Design review of a nanobody against a Nocardia pyridoxamine 5'-phosphate oxidase family protein

Target protein: MAGSEETPASGAGTRLTVGIERAEALRLLAAAPFGRIVFTHDALPAVRPVNHVIGADGSIVFCTRLSAGLVPASGRSVIVAYQADDIDPVRRTGWSVLAIGPAHTIAAGELAAEYARRLGTWDDPAGAVLGMEPTLVSGTRMIEEAAV

Starting nanobody (VHH): QVQLVESGGGLVQAGGSLRLSCAASGRTFDVASMGWFRQAPGKEREIVGAIRTIFGSTYYADSVRGRVTISRDYAQNTVYLQMNSLKPEDTAVYYCAATRKFGDLSDLGEEDYNYWGQGTQVTVSS

Predicted complex (target, then binder):
């Protein structure tokens, strides 16, 4: 006799994973306190946490110390990824955003100096200010939804 | 609160070259793109090209593609329009413009640019 008595699942707090449209994903990334730059160094993946700001033209602007694998020669760009998230580890809700695109050095001058100040790196001569175009953007949101 | 001053206009022979400059001052750090526009006598003002202020990518109208280059000097906060192989139909008043609205340069029209210079005359003689 097949049991029809299935204990009802505790339906409160049903969790959903939904995609985030580009504009919303970029707004979340802009508000995040820091992110992670993902790049290739010596044919291996590398990840570094960095502070960022969103530039006036929509570029992701960050500062990093010079390294052979990240800071391109003047006039050259490299493809990188940039990730930010805000996840509540207890509720397992929040969001994650990934941007992929070319990054290049912002040449020394008034603009680079202003961004270095905003990034808290204006007094580090070994630092480089980079601008990244978020060409490909993806994001997910984990939400709690009451049982329907 | 952005002031734009063009310079470098003048008379040039057909086939010649000319470099226009646009000096920006005031609150410029939040300008998303700068562009060059032109208006020939009796015609509507049209885009020549534009540049994103941080990333530095450029856009050029089809009518000038291959003959113009837009570049920026970050140290002097100046945008240049290099024009080569000039033709009499390039005769116009050239305007520098700036906007805080970001987006793909090809999607931004004249109505999106909020700050304008006085213009500089370029005359190409045959």
């Amino acid at each position: 006799m097949a049991g029809s008595e299935e204990t009802p699942a505790s339906g409160a707090g049903t969790r959903l994973t939904v995609g985030i449209e580009r504009a919303e994903a970029l707004r979340l990334l802009a508000a995040a306190p820091f992110g992670r730059i993902v790049f290739t160094h010596d044919a291996l993946p590398a990840v570094r946490p960095v502070n960022h700001v969103i530039g006036a033209d929509g570029s992701i602007v960050f500062c990093t110390r010079l390294s052979a694998g990240l800071v391109p020669a003047s006039g050259r760009s490299v493809i990188v990824a940039y990730q930010a998230d805000d996840i509540d580890p207890v509720r397992r809700t929040g969001w994650s955003v990934l941007a992929i695109g070319p990054a290049h050095t912002i040449a020394a001058g008034e603009l680079a100096a202003e961004y270095a100040r905003r990034l808290g790196t204006w007094d580090d001569p070994a630092g480089a200010v980079l601008g990244m175009e978020p060409t490909l953007v993806s994001g997910t949101r984990m939400i709690e939804e009451a049982a329907v | 609160q952005v002031q734009l001053v063009e310079s470098g206009g003048g008379l040039v022979q057909a086939g010649g070259s000319l470099r226009l400059s646009c000096a920006a001052s005031g609150r410029t750090f939040d300008v998303a793109s700068m562009g060059w526009f032109r208006q020939a006598p009796g015609k509507e003002r049209e885009i020549v090209g534009a540049i994103r202020t941080i990333f530095g990518s450029t856009y050029y109208a089809d009518s000038v593609r291959g003959r113009v280059t837009i570049s920026r000097d970050y140290a002097q906060n100046t945008v240049y329009l290099q024009m080569n192989s000039l033709k009499p139909e390039d005769t116009a008043v050239y305007y520098c413009a700036a906007t805080r609205k970001f987006g793909d340069l090809s999607d931004l029209g004249e109505e999106d640019y909020n700050y304008w210079g006085q213009g500089t005359q370029v005359t190409v003689s045959s």

The site on this Nocardia protein comprised a turn from Gly55 to Ser59 with Asp57 at its centre, the nearby His104 and Glu133, and a helix bearing Glu110, Leu111, Glu114, Tyr115 and Arg118. In the starting binder, Arg52, Ile54 and Phe55 of CDR2 gathered around the turn, as did Phe102 of CDR3, while Phe29 of CDR1 and framework Tyr74 lay against the helix. Residues are numbered sequentially along each chain, not by an antibody scheme.

All structures and effects on binding here are a prediction model's estimates, presumably reasonable but not measured. Each round made substitutions in the baseline, the best binder design up to that point.

Round 1. Val31 to Pro together with Ile54 to Phe made the nanobody much less likely to bind, by the model. Val31 had only grazed target Ala56, but Ile54 had rested against target Gly55, Asp57, Ser59 and Tyr115, with backbone hydrogen bonds to Asp57 and His104. The variant could not be placed reliably, so its contacts offered no explanation. The starting design remained the baseline.

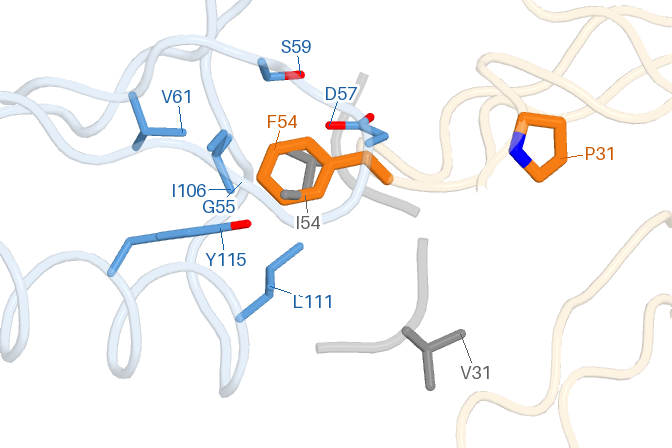
Ile54 to Phe and Val31 to Pro, with old side chains gray, new ones orange, and target residues including Asp57, Leu111 and Tyr115 blue. Here and below, any dashes link polar atoms that lie close in one sampled model; the text goes by what most predictions agree on, which may be fewer bonds.

Round 2. With Phe29 to Trp in CDR1, the model judged binding more likely. Phe29 had leaned on target Glu114 and Arg118; the tryptophan kept the Glu114 contact and made a backbone hydrogen bond to Tyr115, while binder Tyr74 gained contact with target Ile106. The larger ring may have fitted the helix surface better. Trp29 was carried forward.

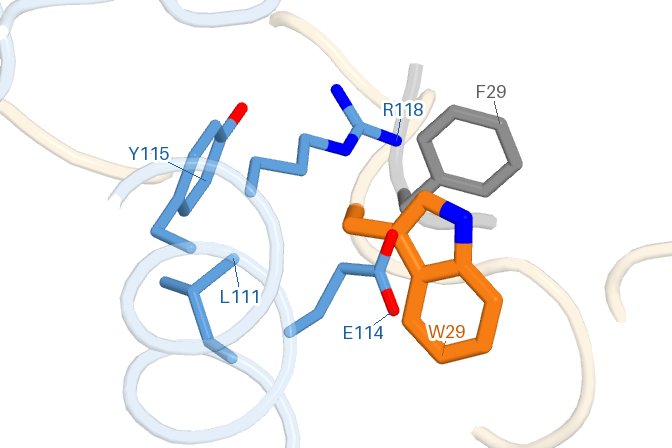
Phe29 to Trp beside target Leu111, Glu114, Tyr115 and Arg118.

Round 3. Ala32 to Tyr in CDR1 left the design far less likely to bind in the prediction, and was dropped. The alanine had sat just within reach of target Ala56 and Asp57, and no dependable complex emerged with tyrosine. There was probably too little room for an aromatic ring so near the turn.

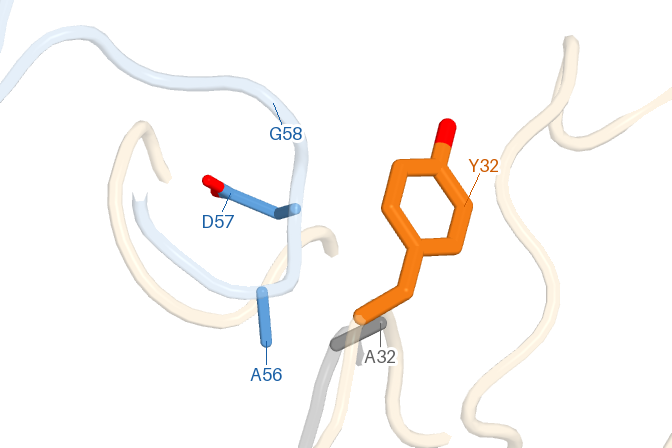
Ala32 to Tyr beside target Ala56, Asp57 and Gly58.

Round 4. Asp30 to Gly and Phe55 to Tyr sharply lowered the modelled likelihood of binding. Asp30 had brushed target Ala56 and Arg118, while Phe55 lay against target Met132 and Glu133 and made a backbone hydrogen bond to Asp57. Glycine may have loosened CDR1, or the added hydroxyl may have crowded CDR2, but the variant's position was too uncertain to tell. Neither was kept.

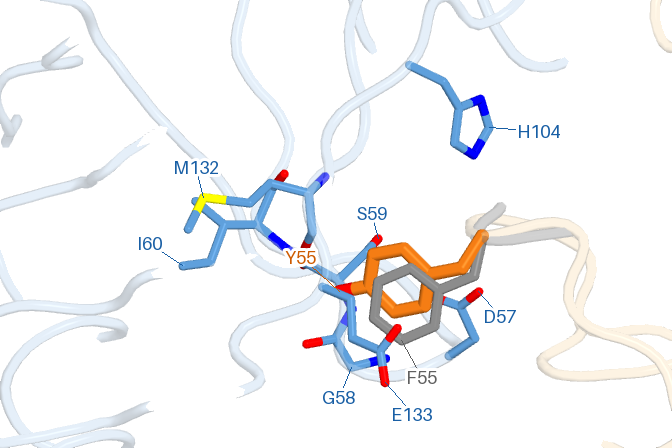
Phe55 to Tyr, laid onto the earlier design's pose, near target Asp57, His104, Met132 and Glu133.

Round 5. After Thr53 to Val and Ile54 to Pro, the design was much less likely to bind, by the model, and the baseline stood. Thr53 had been marginal to target Asp57 and Leu111, whereas Ile54 bridged the turn and the helix. No trustworthy pose was found. Proline restricts the backbone and lacks an amide hydrogen, so it plausibly disturbed the hydrogen bonding at position 54, though the valine may also have contributed.

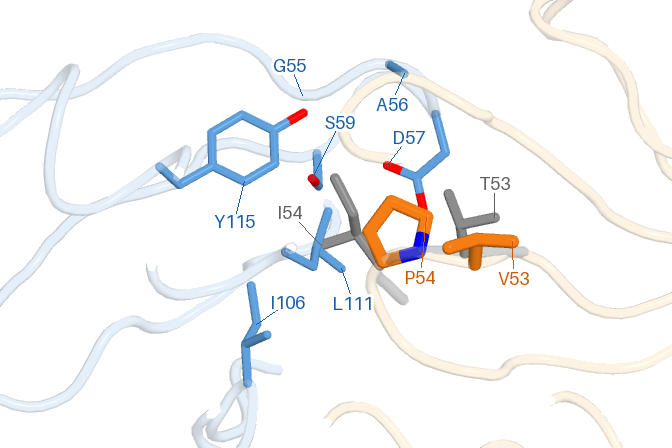
Ile54 to Pro and Thr53 to Val, laid onto the earlier design's pose, near target Asp57, Ser59 and Leu111.

Round 6. Thr28 to Ile with Arg52 to Lys raised the predicted chance of binding. Thr28 had scarcely reached target Glu110, but isoleucine settled against both Glu110 and Leu111, offering the leucine a nonpolar partner. Lys52 lay against target Asp57, as the arginine had. This round alone could not divide the credit, and both substitutions entered the baseline.

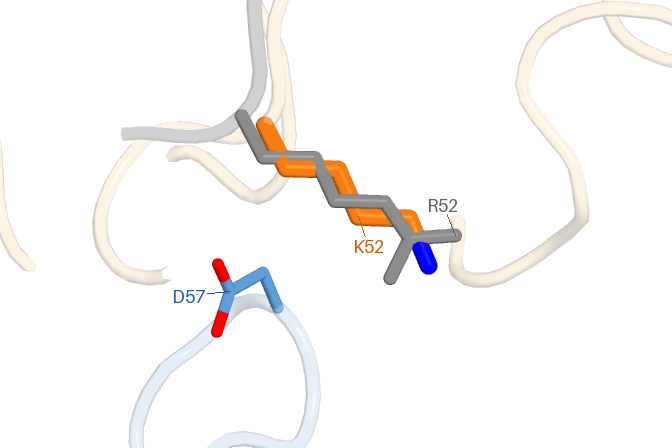
Arg52 to Lys beside target Asp57.

Round 7. Gly26 to Ser and Val31 to Ile left the computed likelihood of binding about unchanged. Ser26 lost a faint contact with target Glu110, and Ile31 only skimmed target Ala56 and Asp57. Among other shifts, binder Lys52 gained a salt bridge to target Glu133, while binder Ile54 lost its backbone hydrogen bond to target His104. Gains and losses may have cancelled, and the pair was not adopted.

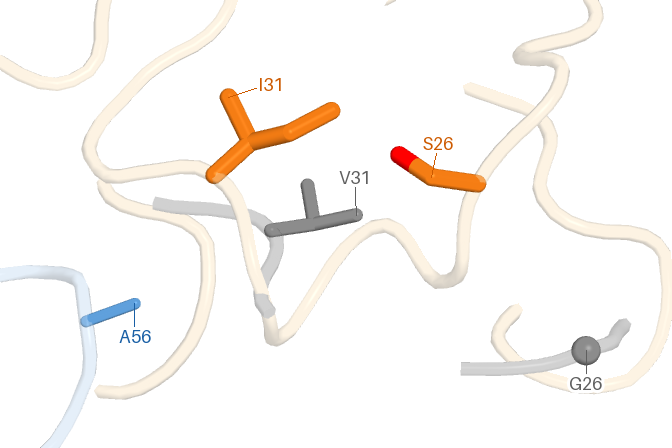
Val31 to Ile and Gly26 to Ser, shown with target Ala56.

Round 8. Gly26 to Asn combined with Lys52 to Trp gave a design that the model found far less likely to bind. Asn26 made no lasting contact, and Trp52 still touched target Asp57. Despite new hydrogen bonds elsewhere, binder Ile54 lost its backbone bond to target His104, and both Ile54 and Tyr74 came away from target Ile106. The bulky indole may have displaced CDR2. The baseline was retained.

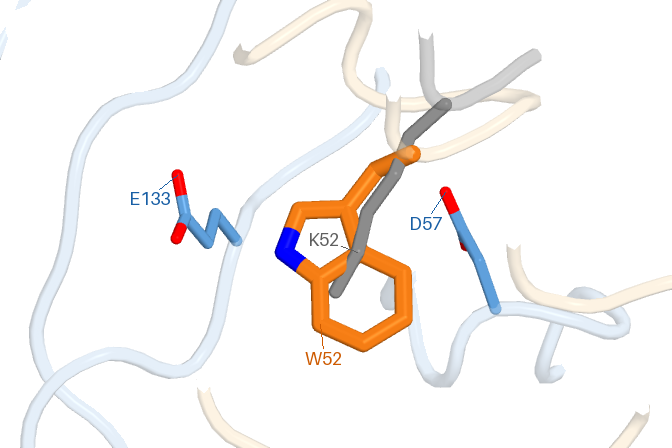
Lys52 to Trp beside target Asp57 and Glu133.

Round 9. Trp29 to Met and Ala32 to Asn made predicted binding much less likely, and both were discarded. In the baseline, Trp29 covered target Glu110 and Glu114, and Ala32 now sat against target Asp57. The variant had no reliable placement. Either the loss of the broad ring or the extra bulk beside the turn could have been responsible.

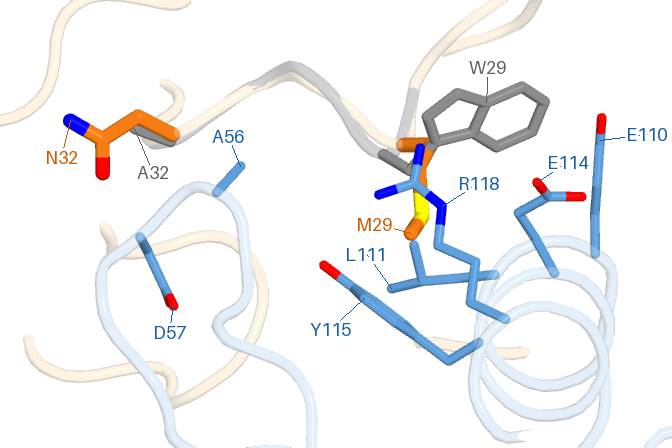
Trp29 to Met and Ala32 to Asn near target Asp57, Glu110 and Glu114.

Round 10. With Asp30 to Trp and Ala32 to Asp, the nanobody was far less likely to bind, by the model, and neither was kept. Asp30 had lightly touched target Ala56, and the variant yielded no credible pose. An aspartate at binder position 32 would be expected to repel target Asp57. All replacements tried for Ala32 were larger and fared badly, suggesting a size limit, although only tyrosine was tested alone.

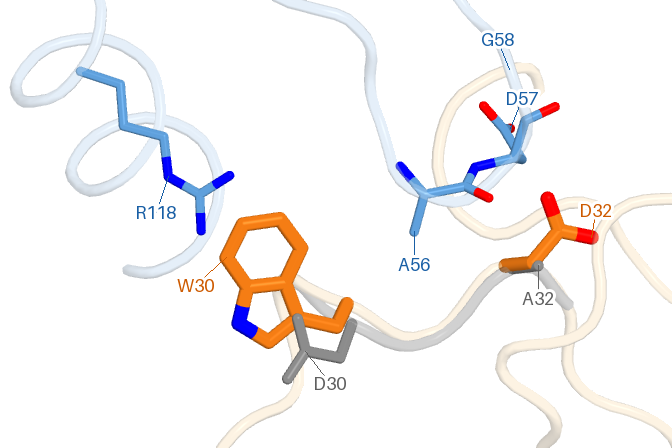
Ala32 to Asp and Asp30 to Trp, laid onto the earlier design's pose, near target Ala56, Asp57 and Arg118.

Round 11. Phe55 to Ile reduced the modelled chance of binding and was not carried forward. Isoleucine kept the backbone hydrogen bond to target Asp57 and the contact with Glu133, and touched target Ser59 in place of Pro102. Its neighbour Ile54 lost both its contact with target Ser59 and its backbone bond to His104. A side chain branched so close to the backbone may have pushed the loop out of position.

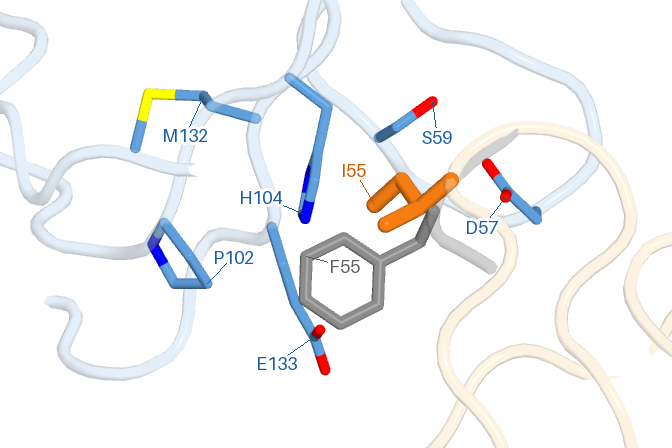
Phe55 to Ile among target Asp57, Ser59, Pro102 and Glu133.

Round 12. Ile28 to Val plus Asp30 to Lys was less likely to bind than the baseline, by the model, and was set aside. The shorter valine lost target Leu111 and barely reached Glu110. Lys30, like the aspartate, only grazed target Ala56 and formed no salt bridge. Lost packing at position 28 was the visible difference, but the charge reversal could also have mattered.

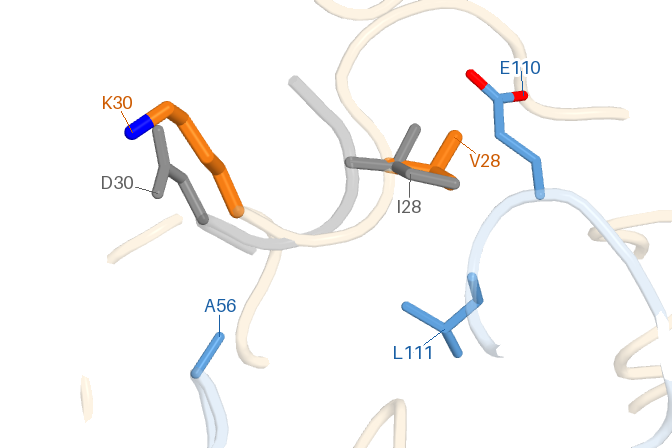
Ile28 to Val and Asp30 to Lys near target Ala56, Glu110 and Leu111.

Round 13. Ile54 to Phe, this time alone, made binding less likely in the prediction. The ring kept the isoleucine's contacts and backbone hydrogen bonds and added target Val61 and Leu111, so the contacts did not explain the decline. The fit may have been strained. The setback was milder than in round 1, hinting that Pro31 had added harm there, though the baselines differed. Ile54 stayed.

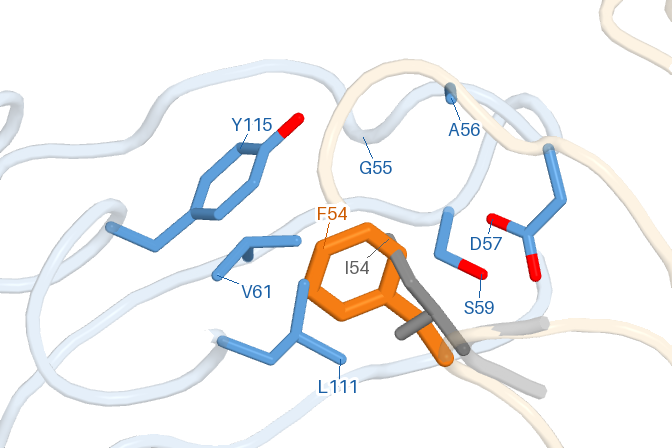
Ile54 to Phe among target Asp57, Val61, Leu111 and Tyr115.

Round 14. Ile28 to Thr, a return to the starting residue, lowered the computed likelihood of binding. The packing against target Glu110 and Leu111 disappeared, and binder Tyr74 lost contact with target Ala107. Because Lys52 remained, this isolated a benefit from Ile28, probably owed to its longer, nonpolar side chain. The isoleucine was retained.

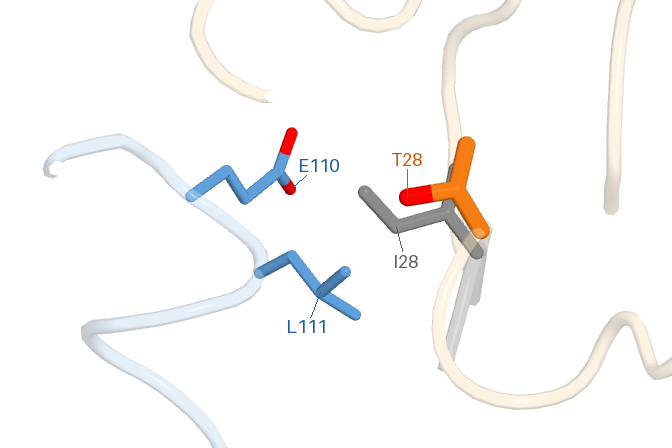
Ile28 to Thr beside target Glu110 and Leu111.

Round 15. For Trp29 to Arg, the model judged binding less likely. Arginine formed salt bridges with target Glu110 and Glu114 and touched Leu111. However, binder Ile54 lost target Ser59 and its backbone bond to His104, and binder Tyr74 lost target Ile106. Exposed salt bridges compete with water, and these may not have made up for poorer seating elsewhere. Trp29 stayed in the baseline.

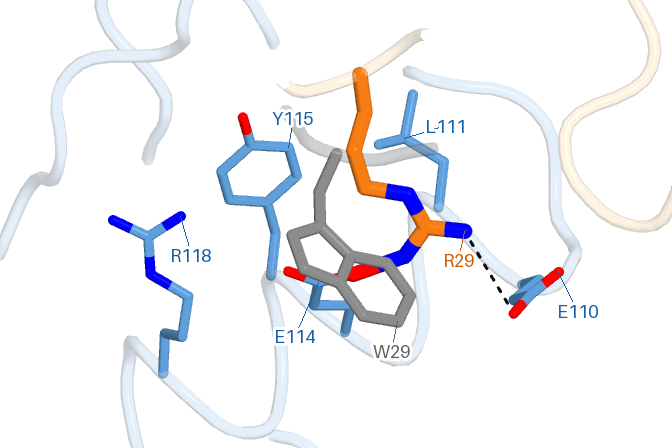
Trp29 to Arg beside target Glu110, Leu111 and Glu114.

Round 16. Phe55 to Ala and Phe102 to Met made the design more likely to bind, by the model. Ala55 kept the contact with target Glu133 and the backbone hydrogen bond to Asp57, and gained another to Ser59. Met102 lay against target Ala56 and Asp57, where the ring had met Asp57 and Gly58. Target Glu133 gained a salt bridge from binder Lys52 and a hydrogen bond from binder Ser57, although binder Ile54 lost target Ile106. Less bulk may have let CDR2 settle closer. Both substitutions were carried forward.

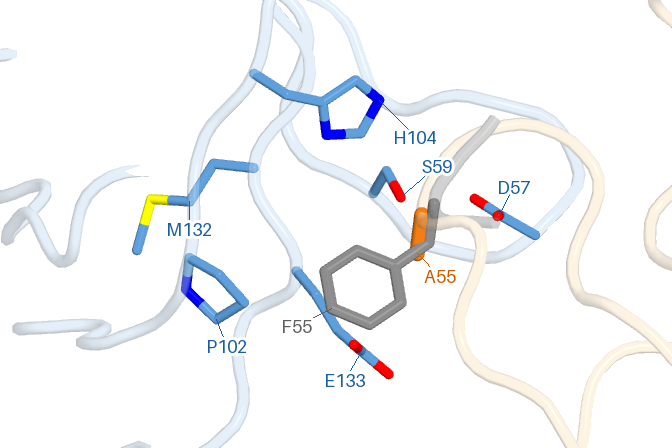
Phe55 to Ala among target Asp57, Ser59, His104 and Glu133.

Round 17. Ser57 to His with Met102 to His left predicted binding far less likely, and the baseline held. His57 touched target Glu133 without the serine's hydrogen bond, while His102 stayed against target Asp57 and bonded to the backbone of Ala56. Binder Ile28 lost target Leu111, and binder Ile54 lost target Val61. The rings may have shifted the binder off its nonpolar contacts, but neither was tested separately.

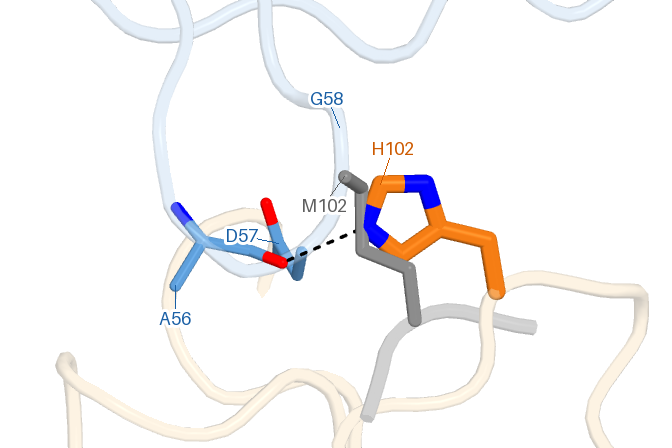
Met102 to His beside target Ala56, Asp57 and Gly58.

Round 18. Thr53 to Ser and Met102 to Phe gave a design about as likely to bind as the baseline, by the model, and were not adopted. Ser53 only brushed target Asp57 and Leu111. Phe102 returned to target Asp57 and Gly58, and binder Ala32 picked up target Ala56. This suggested that Ala55 had supplied most of the gain in round 16, though the accompanying serine left some doubt.

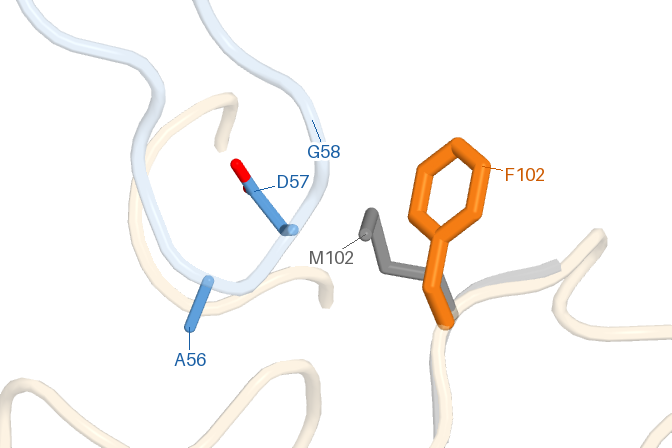
Met102 to Phe beside target Ala56, Asp57 and Gly58.

The best design overall came from round 16 and carried Thr28 to Ile, Phe29 to Trp, Arg52 to Lys, Phe55 to Ala and Phe102 to Met. By the model it was much more likely to bind than the start, and its interface was predicted with confidence.

Final nanobody: QVQLVESGGGLVQAGGSLRLSCAASGRIWDVASMGWFRQAPGKEREIVGAIKTIAGSTYYADSVRGRVTISRDYAQNTVYLQMNSLKPEDTAVYYCAATRKMGDLSDLGEEDYNYWGQGTQVTVSS

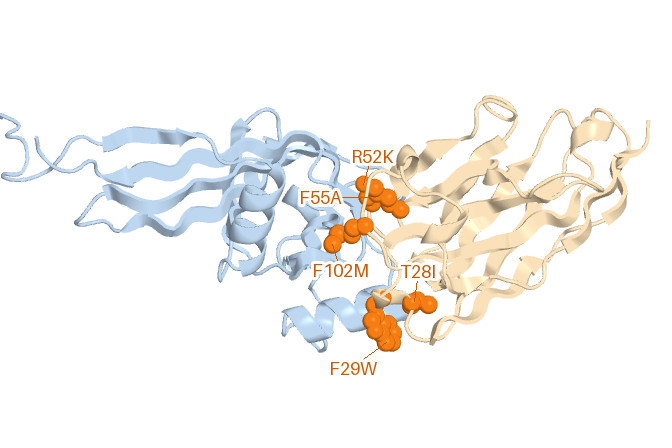
The whole final complex, with the target pale blue, the binder pale orange and the side chains that differ from the start as orange spheres.

At the target's turn, the predictions favored a compact CDR2 held by backbone hydrogen bonds to target Asp57, Ser59 and His104. Binder position 54 did best as isoleucine, reaching target Val61 and Tyr115, and position 55 appeared to do best when small. Target Glu133 was met by the positive charge of binder Lys52 and the small hydroxyl side chain of binder Ser57. Binder Ala32 and Met102 also lay against target Asp57, with phenylalanine apparently serving about as well at 102.

Along the target's helix, the predictions favored ample nonpolar surface from CDR1: isoleucine at 28 against target Leu111 and tryptophan at 29 against target Glu114. The framework also took part, though it was never varied. Binder Tyr74 hydrogen-bonded to target His104 and rested against Ile106 and Leu111, and binder Asn77 hydrogen-bonded to target Glu110.

The predictions disfavored a shorter side chain at binder position 28, arginine at 29, a larger residue at 32, phenylalanine at 54 and isoleucine at 55. Proline at 31 or 54, tryptophan at 52, tyrosine at 55 and histidine at 57 or 102 were also suspect, though tried only in pairs. Extra contacts or salt bridges were not enough in themselves, and the favored design combined small residues close to the turn with larger hydrophobic ones on the helix.